User: The target is dynein light chain roadblock from Bacillariophyta: MSTSISANNASSGGNNESTVSSEVEETMSRIRSHKGVEGVIIMNKEGSTIQSTLSEEQTLIHSALLSQLATKASSLVETIDMNDELTFLRIRSRNREIMIAPDKEFLLVVIQNPNATE

The starting minibinder is: MTIEEFFDLVAEKRAGQEVLEFSFITRKGRVLRAYAPGFNPENYDPKDKGVQEDMIDFARKVLGQ

Co-folded model of the target and the binder:
């Protein structure tokens, strides 16, 4: 029946970051190419930065604030319904919109000038 | 904490930047919103989904596969 097909298959793609890195880079590039996008930050839920397009100073200011806000927003959702969870948080100011997409262990943050789409 | 307390926290931490609106979207499809006085809510939701869709797609690619 199937002979030894799988010697090639034994290597796990899960440890190879080159393919994942390429998809991550493509998606990051697509996010950054939207009109008015001024910054993209990836951080963990404790506020430690994984990757950022902002200066180190601005990254620290945003990561400290936004990790706390995301945690509190998630708790608020859980208070309303313990079986629900936050998937997207949007904070809008006059010339800036901050969007946060929480995931299992990470936060994706995008900062955009909403007036650029006019 | 309440939504009003959250709004005050955001406003305090964003000194010098007026917060006009924030909204939460949940897995079950709830949308929770808070607005500054006088804010017109027609600026949220259906027109501006490109970044949101790409952010969701990114989360799937990083963690789902």
């Amino acid at each position: 029946m199937s002979t030894s097909i799988s010697a090639n298959n034994a290597s796990s793609g899960g440890n190879n970051e080159s393919t994942v890195s390429s998809e991550v880079e493509e998606t990051m590039s697509r996010i950054r190419s939207h009109k008015g996008v001024e910054g993209v930050i990836i951080m963990n839920k404790e506020g430690s930065t994984i990757q950022s397009t902002l200066s180190e100073e601005q990254t620290l200011i945003h990561s400290a604030l936004l990790s706390q806000l995301a945690t509190k927003a998630s708790s608020l959702v859980e208070t309303i319904d313990m079986n629900d969870e936050l998937t997207f948080l949007r904070i809008r100011s006059r010339n800036r919109e901050i969007m946060i997409a929480p995931d299992k262990e990470f936060l994706l943050v995008v900062i955009q000038n909403p007036n650029a789409t006019e | 904490m309440t939504i009003e307390e959250f709004f005050d926290l955001v406003a305090e931490k964003r000194a010098g930047q007026e917060v006009l609106e924030f909204s939460f979207i949940t897995r079950k499809g709830r949308v929770l919103r808070a607005y500054a006085p006088g804010f017109n809510p027609e600026n949220y939701d259906p027109k501006d989904k490109g970044v949101q869709e790409d952010m969701i797609d990114f989360a799937r690619k990083v963690l789902g596969q």

Expert: All structures and binding effects discussed here are predicted by computation rather than measured in a laboratory.

User: What does K28N/M55I do to the binder?

Expert: Loop residue K28 forms a salt bridge with target D81, while M55, in helix 2, sits against target F88, M99, I100, A101, L108 and V110. The modelled interaction holds steady, so the starting design remains the incumbent. N28 trades the salt bridge for a hydrogen bond to target N83's backbone, and I55 keeps all but I100 and A101, perhaps enough to preserve the fit.

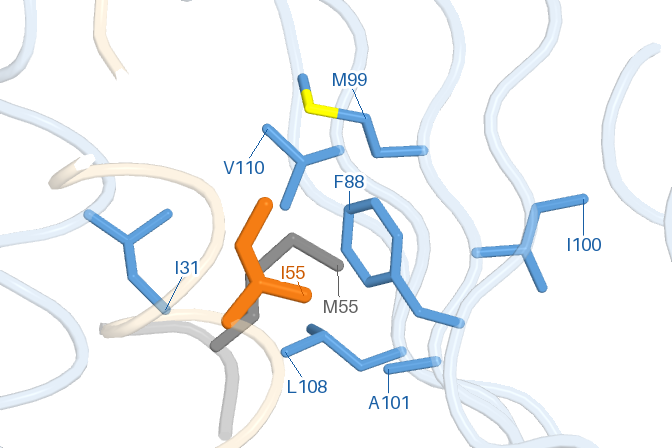
M55I is shown near target F88, M99 and L108, with the old side chain gray, the new one orange and target residues blue. Each close-up shows one of several predicted models, with close polar atoms joined by dashes; the text follows the consensus of the predictions, so the two can differ.

User: What about F6L, in helix 1?

Expert: F6 rests on target L69, K72 and A73. This mutant ties with the incumbent. Leucine reaches the same residues, suggesting that an aromatic ring is optional here.

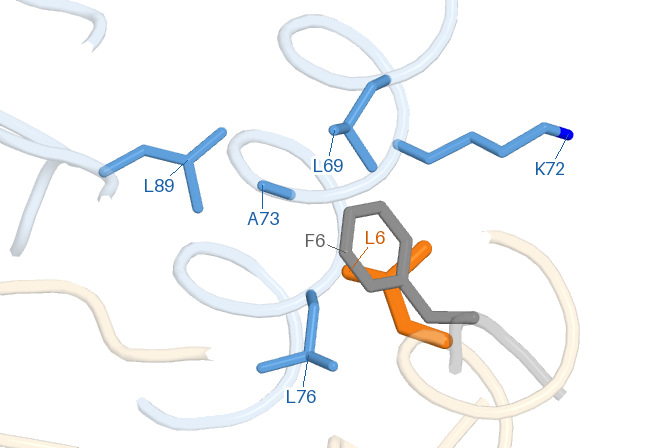
F6L is shown with target L69, K72 and A73.

User: And D45P/V51L?

Expert: Loop residue D45 has no lasting target contact, and V51, in helix 2, touches target H34, M99 and V110. The mutant outperforms in silico and becomes the incumbent. P45's backbone hydrogen-bonds to target R92, and L51 additionally reaches target I31. Proline may steady the loop while leucine fills more hydrophobic space, but their contributions cannot be separated.

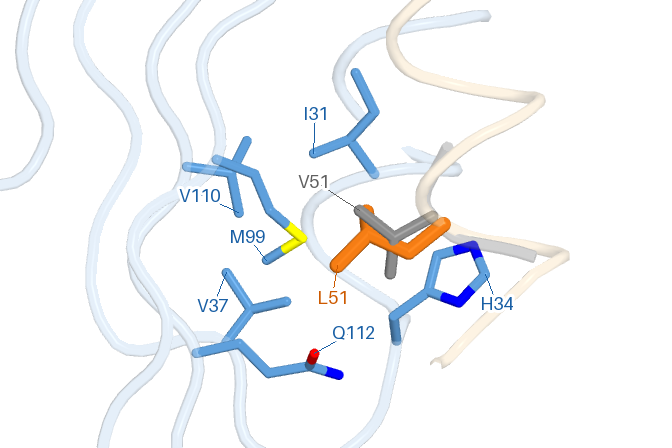
V51L is shown among target I31, H34, M99 and V110.

User: On that background, how does L9K/G50N fare?

Expert: L9, in helix 1, lies against target L69 and K72, while G50, in helix 2, grazes target H34. Predicted binding stays about the same. K9 makes no stable contact and N50 remains marginal, so neither position seems to contribute much.

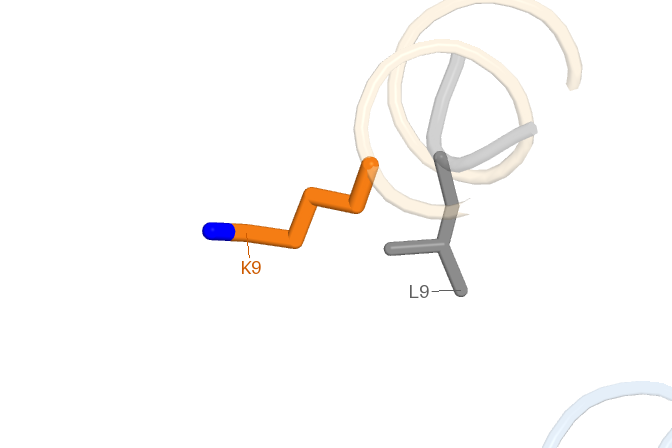
L9K is shown with the old binder overlaid on the new pose.

User: What happens with K47W?

Expert: This loop lysine lies against target R90, placing two positive charges together. The result is a draw in silico. Tryptophan keeps the contact without the charge, which suggests the repulsion costs little.

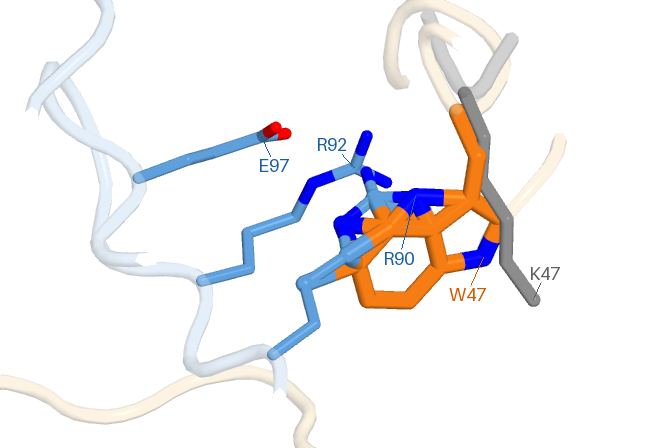
K47W is shown beside target R90, R92 and E97.

User: How about R14M/M55Y?

Expert: R14, in helix 1, hydrogen-bonds to target S93, and M55 covers the target's hydrophobic strand surface around M99. The modelled interaction gets weaker, so both changes are dropped. M14 exchanges the hydrogen bond for contact with target I91 and I98. Y55 keeps methionine's partners and adds hydrogen bonds to the target backbone. Burying a bulky, polar-tipped ring may be costly, though neither change is isolated.

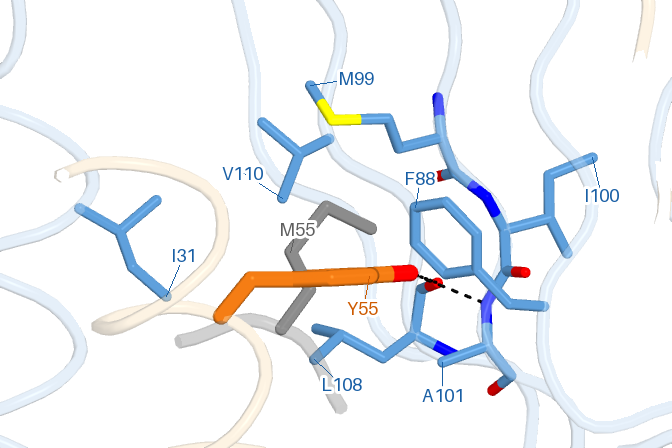
M55Y is shown among target F88, M99, I100, A101 and L108.

User: And K47G?

Expert: K47 again starts beside target R90. The mutant comes out level with the incumbent. Glycine only skims target R90, R92 and E97, so this side chain appears dispensable.

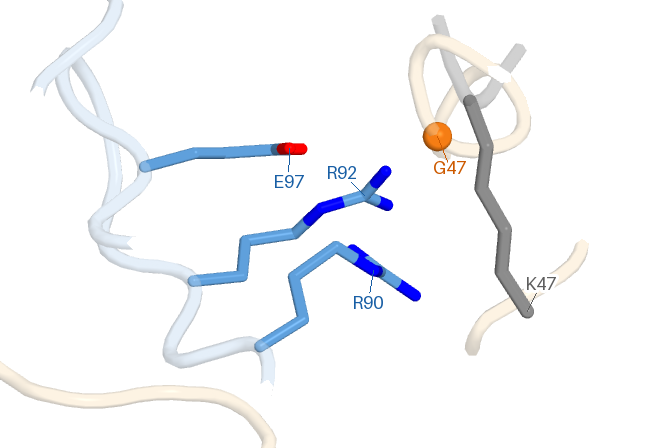
K47G is shown near target R90, R92 and E97.

User: What does F58G do in helix 2?

Expert: F58 nestles among target V24, T27, I31, I42 and L108. The modelled interaction is essentially unchanged. Glycine retains only faint contact with T27 and L108, and the contacts do not explain why losing so much packing is tolerated.

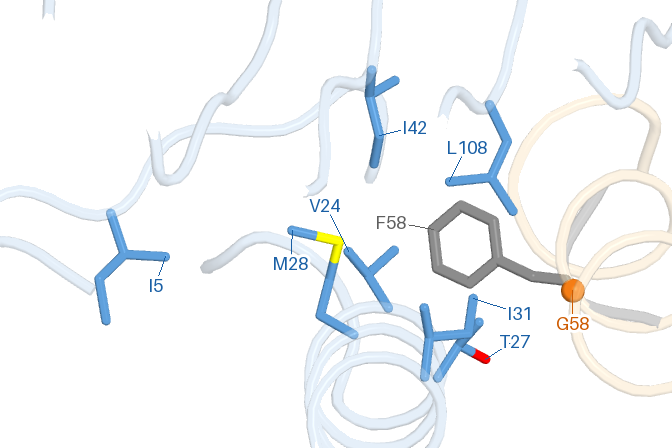
F58G is shown with target V24, T27, I31, I42 and L108.

User: What about Q65A, at the binder's C-terminus?

Expert: Q65 just brushes target K104. Predicted binding holds level. Alanine has no persistent partner, consistent with a peripheral position.

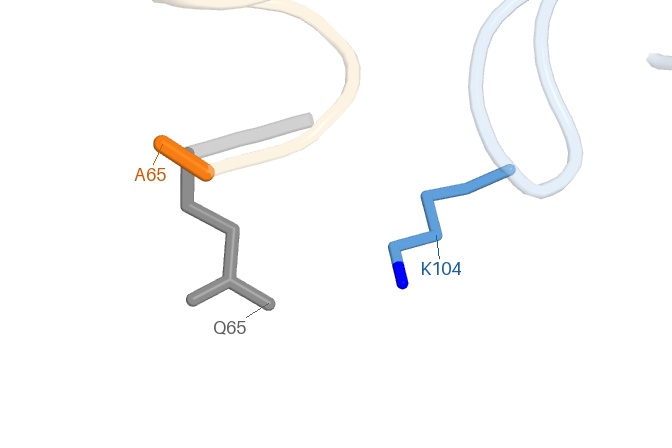
Q65A is shown near target K104.

User: How does L51Y/L63N compare?

Expert: Both sit in helix 2, L51 against target I31, H34, M99 and V110, and L63 against target F106 and L108. This mutant underperforms in silico, and the incumbent stays. Y51 loses I31 and V110, while N63 loses L108 but hydrogen-bonds to the backbone of target E105 and F106. Binder P45 also loses its bond to target R92. Poorer hydrophobic packing at either site is a plausible cause.

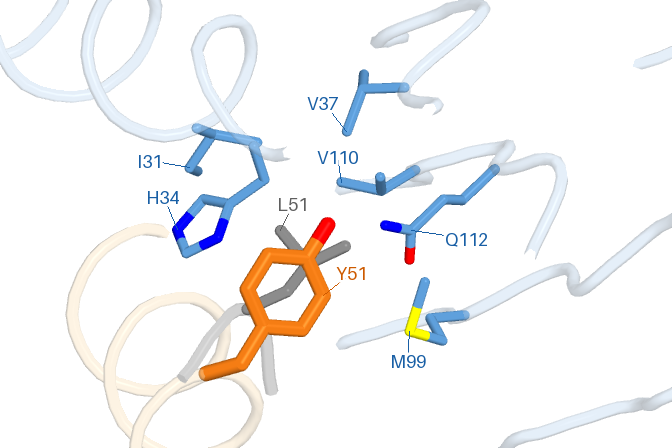
L51Y is shown among target I31, H34, M99 and V110.

User: And R14H?

Expert: R14 hydrogen-bonds to target S93. There is no appreciable shift in predicted binding. Histidine gives up that bond and lightly touches target L65, I91 and I98, so the lost bond alone probably does not explain R14M/M55Y.

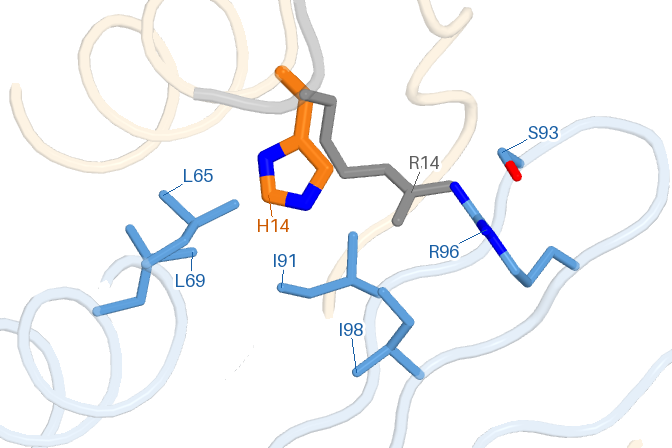
R14H is shown with target L65, I91, S93 and I98.

User: What comes of F24I/Y44I?

Expert: F24, in strand 1, contacts target L76, V77, L86 and L89, and loop residue Y44 leans on target R92. The mutant matches the incumbent in silico. I44 keeps R92, but I24 retains only L86. That lost packing has no evident cost, which the contacts leave unexplained.

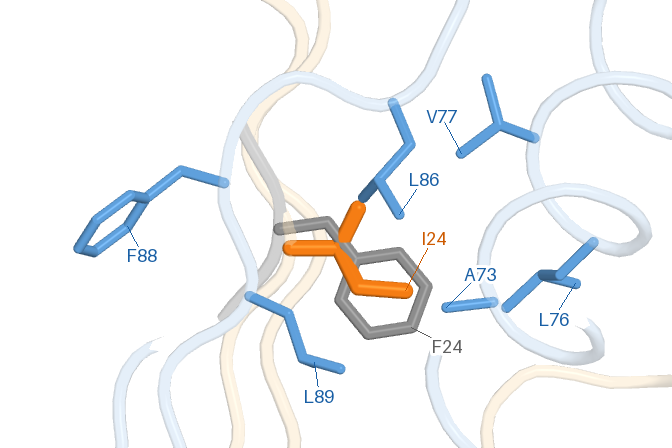
F24I is shown beside target L76, V77, L86 and L89.

User: What about K61D, in helix 2?

Expert: K61 scarcely reaches target E23. The modelled interaction stays much as it is. Aspartate finds no regular partner, and binder D54 loses its salt bridge to target R30, suggesting that these charges matter little.

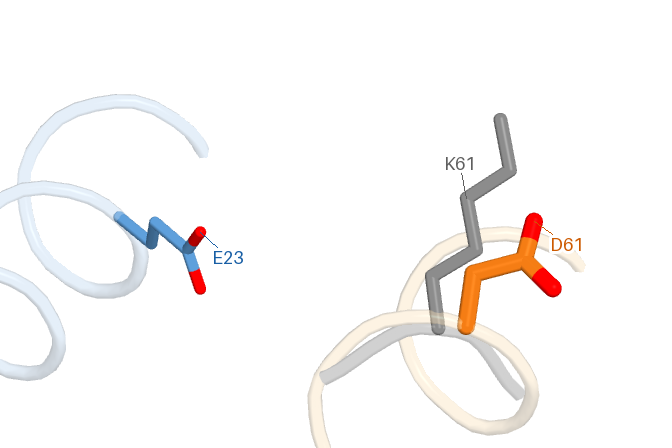
K61D is shown near target E23.

User: How does S23E/M55I do?

Expert: S23, in strand 1, pairs backbone to backbone with target R90, while M55 occupies the patch around target M99. The pair makes no clear difference and is not carried forward. Binder E23 keeps the pairing and adds a salt bridge to R90, while I55 again loses target I100 and A101. A gain and a loss might be cancelling.

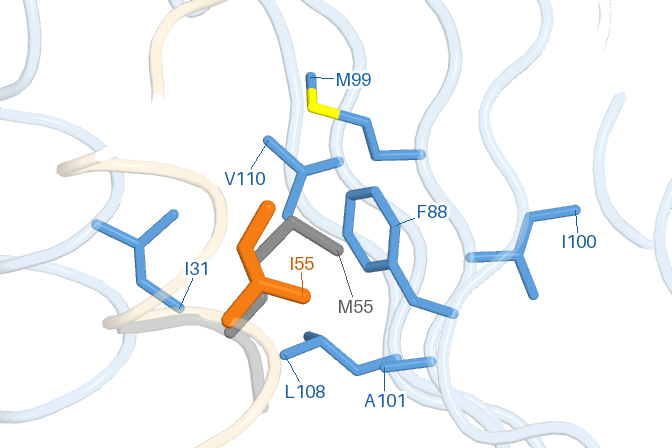
M55I is shown with target F88, M99, I100 and A101.

User: And S23E alone?

Expert: S23 holds target R90 only through the backbone. The modelled interaction gets stronger, and S23E joins D45P/V51L in the incumbent. Glutamate adds the salt bridge to R90, probably reinforcing the strand pairing with complementary charge. This implies that M55I offsets the benefit in the double mutant, although it shows no cost alongside K28N.

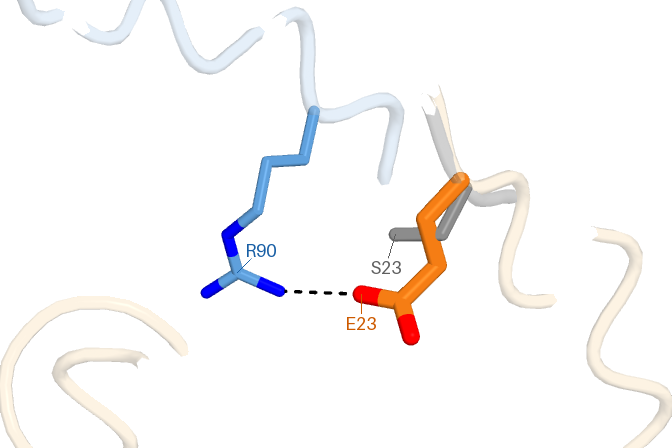
S23E is shown beside target R90.

User: What does the neighbouring F22V do?

Expert: F22, also in strand 1, presses against target I91. The mutant outperforms by a wide margin in silico and becomes the incumbent. Valine only grazes target L89 and R90, while binder F24 regains target V77, a contact that comes and goes in neutral mutants too. The contacts do not account for so large a gain. Possibly a smaller, β-branched residue, well suited to strands, lets the paired backbones settle better.

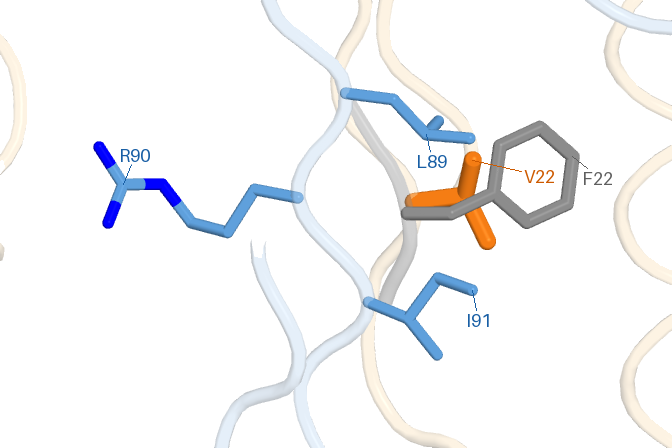
F22V is shown with target L89, R90 and I91.

User: How about Q17R?

Expert: Loop residue Q17 makes glancing contact with target S93. Predicted binding is about the same, so the incumbent stands. Arginine approaches the similarly charged target R96, while binder R27 gains a salt bridge to target D103. These effects may be small or may balance.

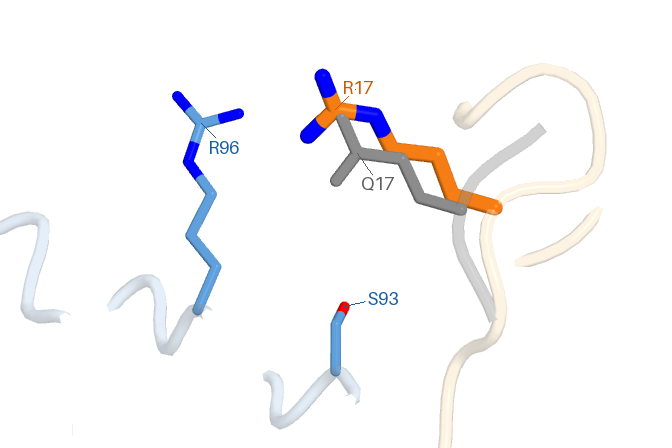
Q17R is shown near target S93 and R96.

User: Which design is best overall?

Expert: F22V/S23E/D45P/V51L, which far outperforms the starting design in silico: MTIEEFFDLVAEKRAGQEVLEVEFITRKGRVLRAYAPGFNPENYPPKDKGLQEDMIDFARKVLGQ

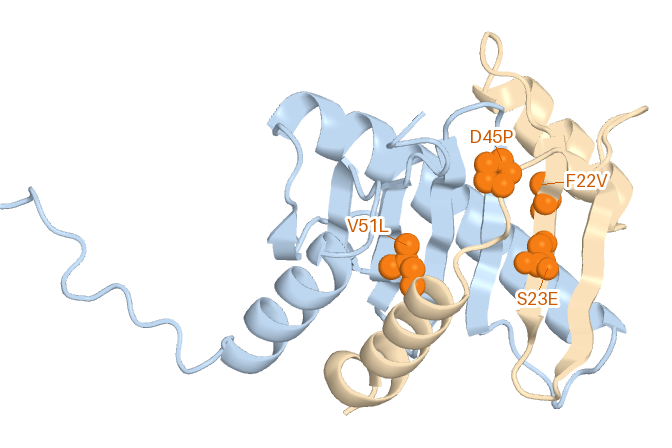
The final complex is shown with the target pale blue, the binder pale orange and the side chains that differ from the start as orange spheres.

User: What does this target want from a binder?

Expert: The predictions favor a binder strand, residues 20 to 25, paired with the target backbone from T87 to R92. Within it, they strongly prefer valine to phenylalanine at 22, and favor glutamate at 23, opposite target R90. Binder R27, K28 and R30 complement the acidic target loop containing D81, D84 and E85, though K28's charge appears optional.

On one side, hydrophobic binder residues 6, 10 and 24 meet the target helix, with smaller nonpolar side chains tolerated at 6 and 24. On the other, helix 2 covers the target's strands, where the predictions favor flexible nonpolar residues: leucine at 51 together with loop proline at 45, methionine at 55 and leucine at 63. Positions 9, 47, 58, 61 and 65 tolerate the changes tried.

The predictions argue against tyrosine at 51 or 55 and asparagine at 63, although each appears only in a double mutant, and against isoleucine at 55 alongside glutamate at 23.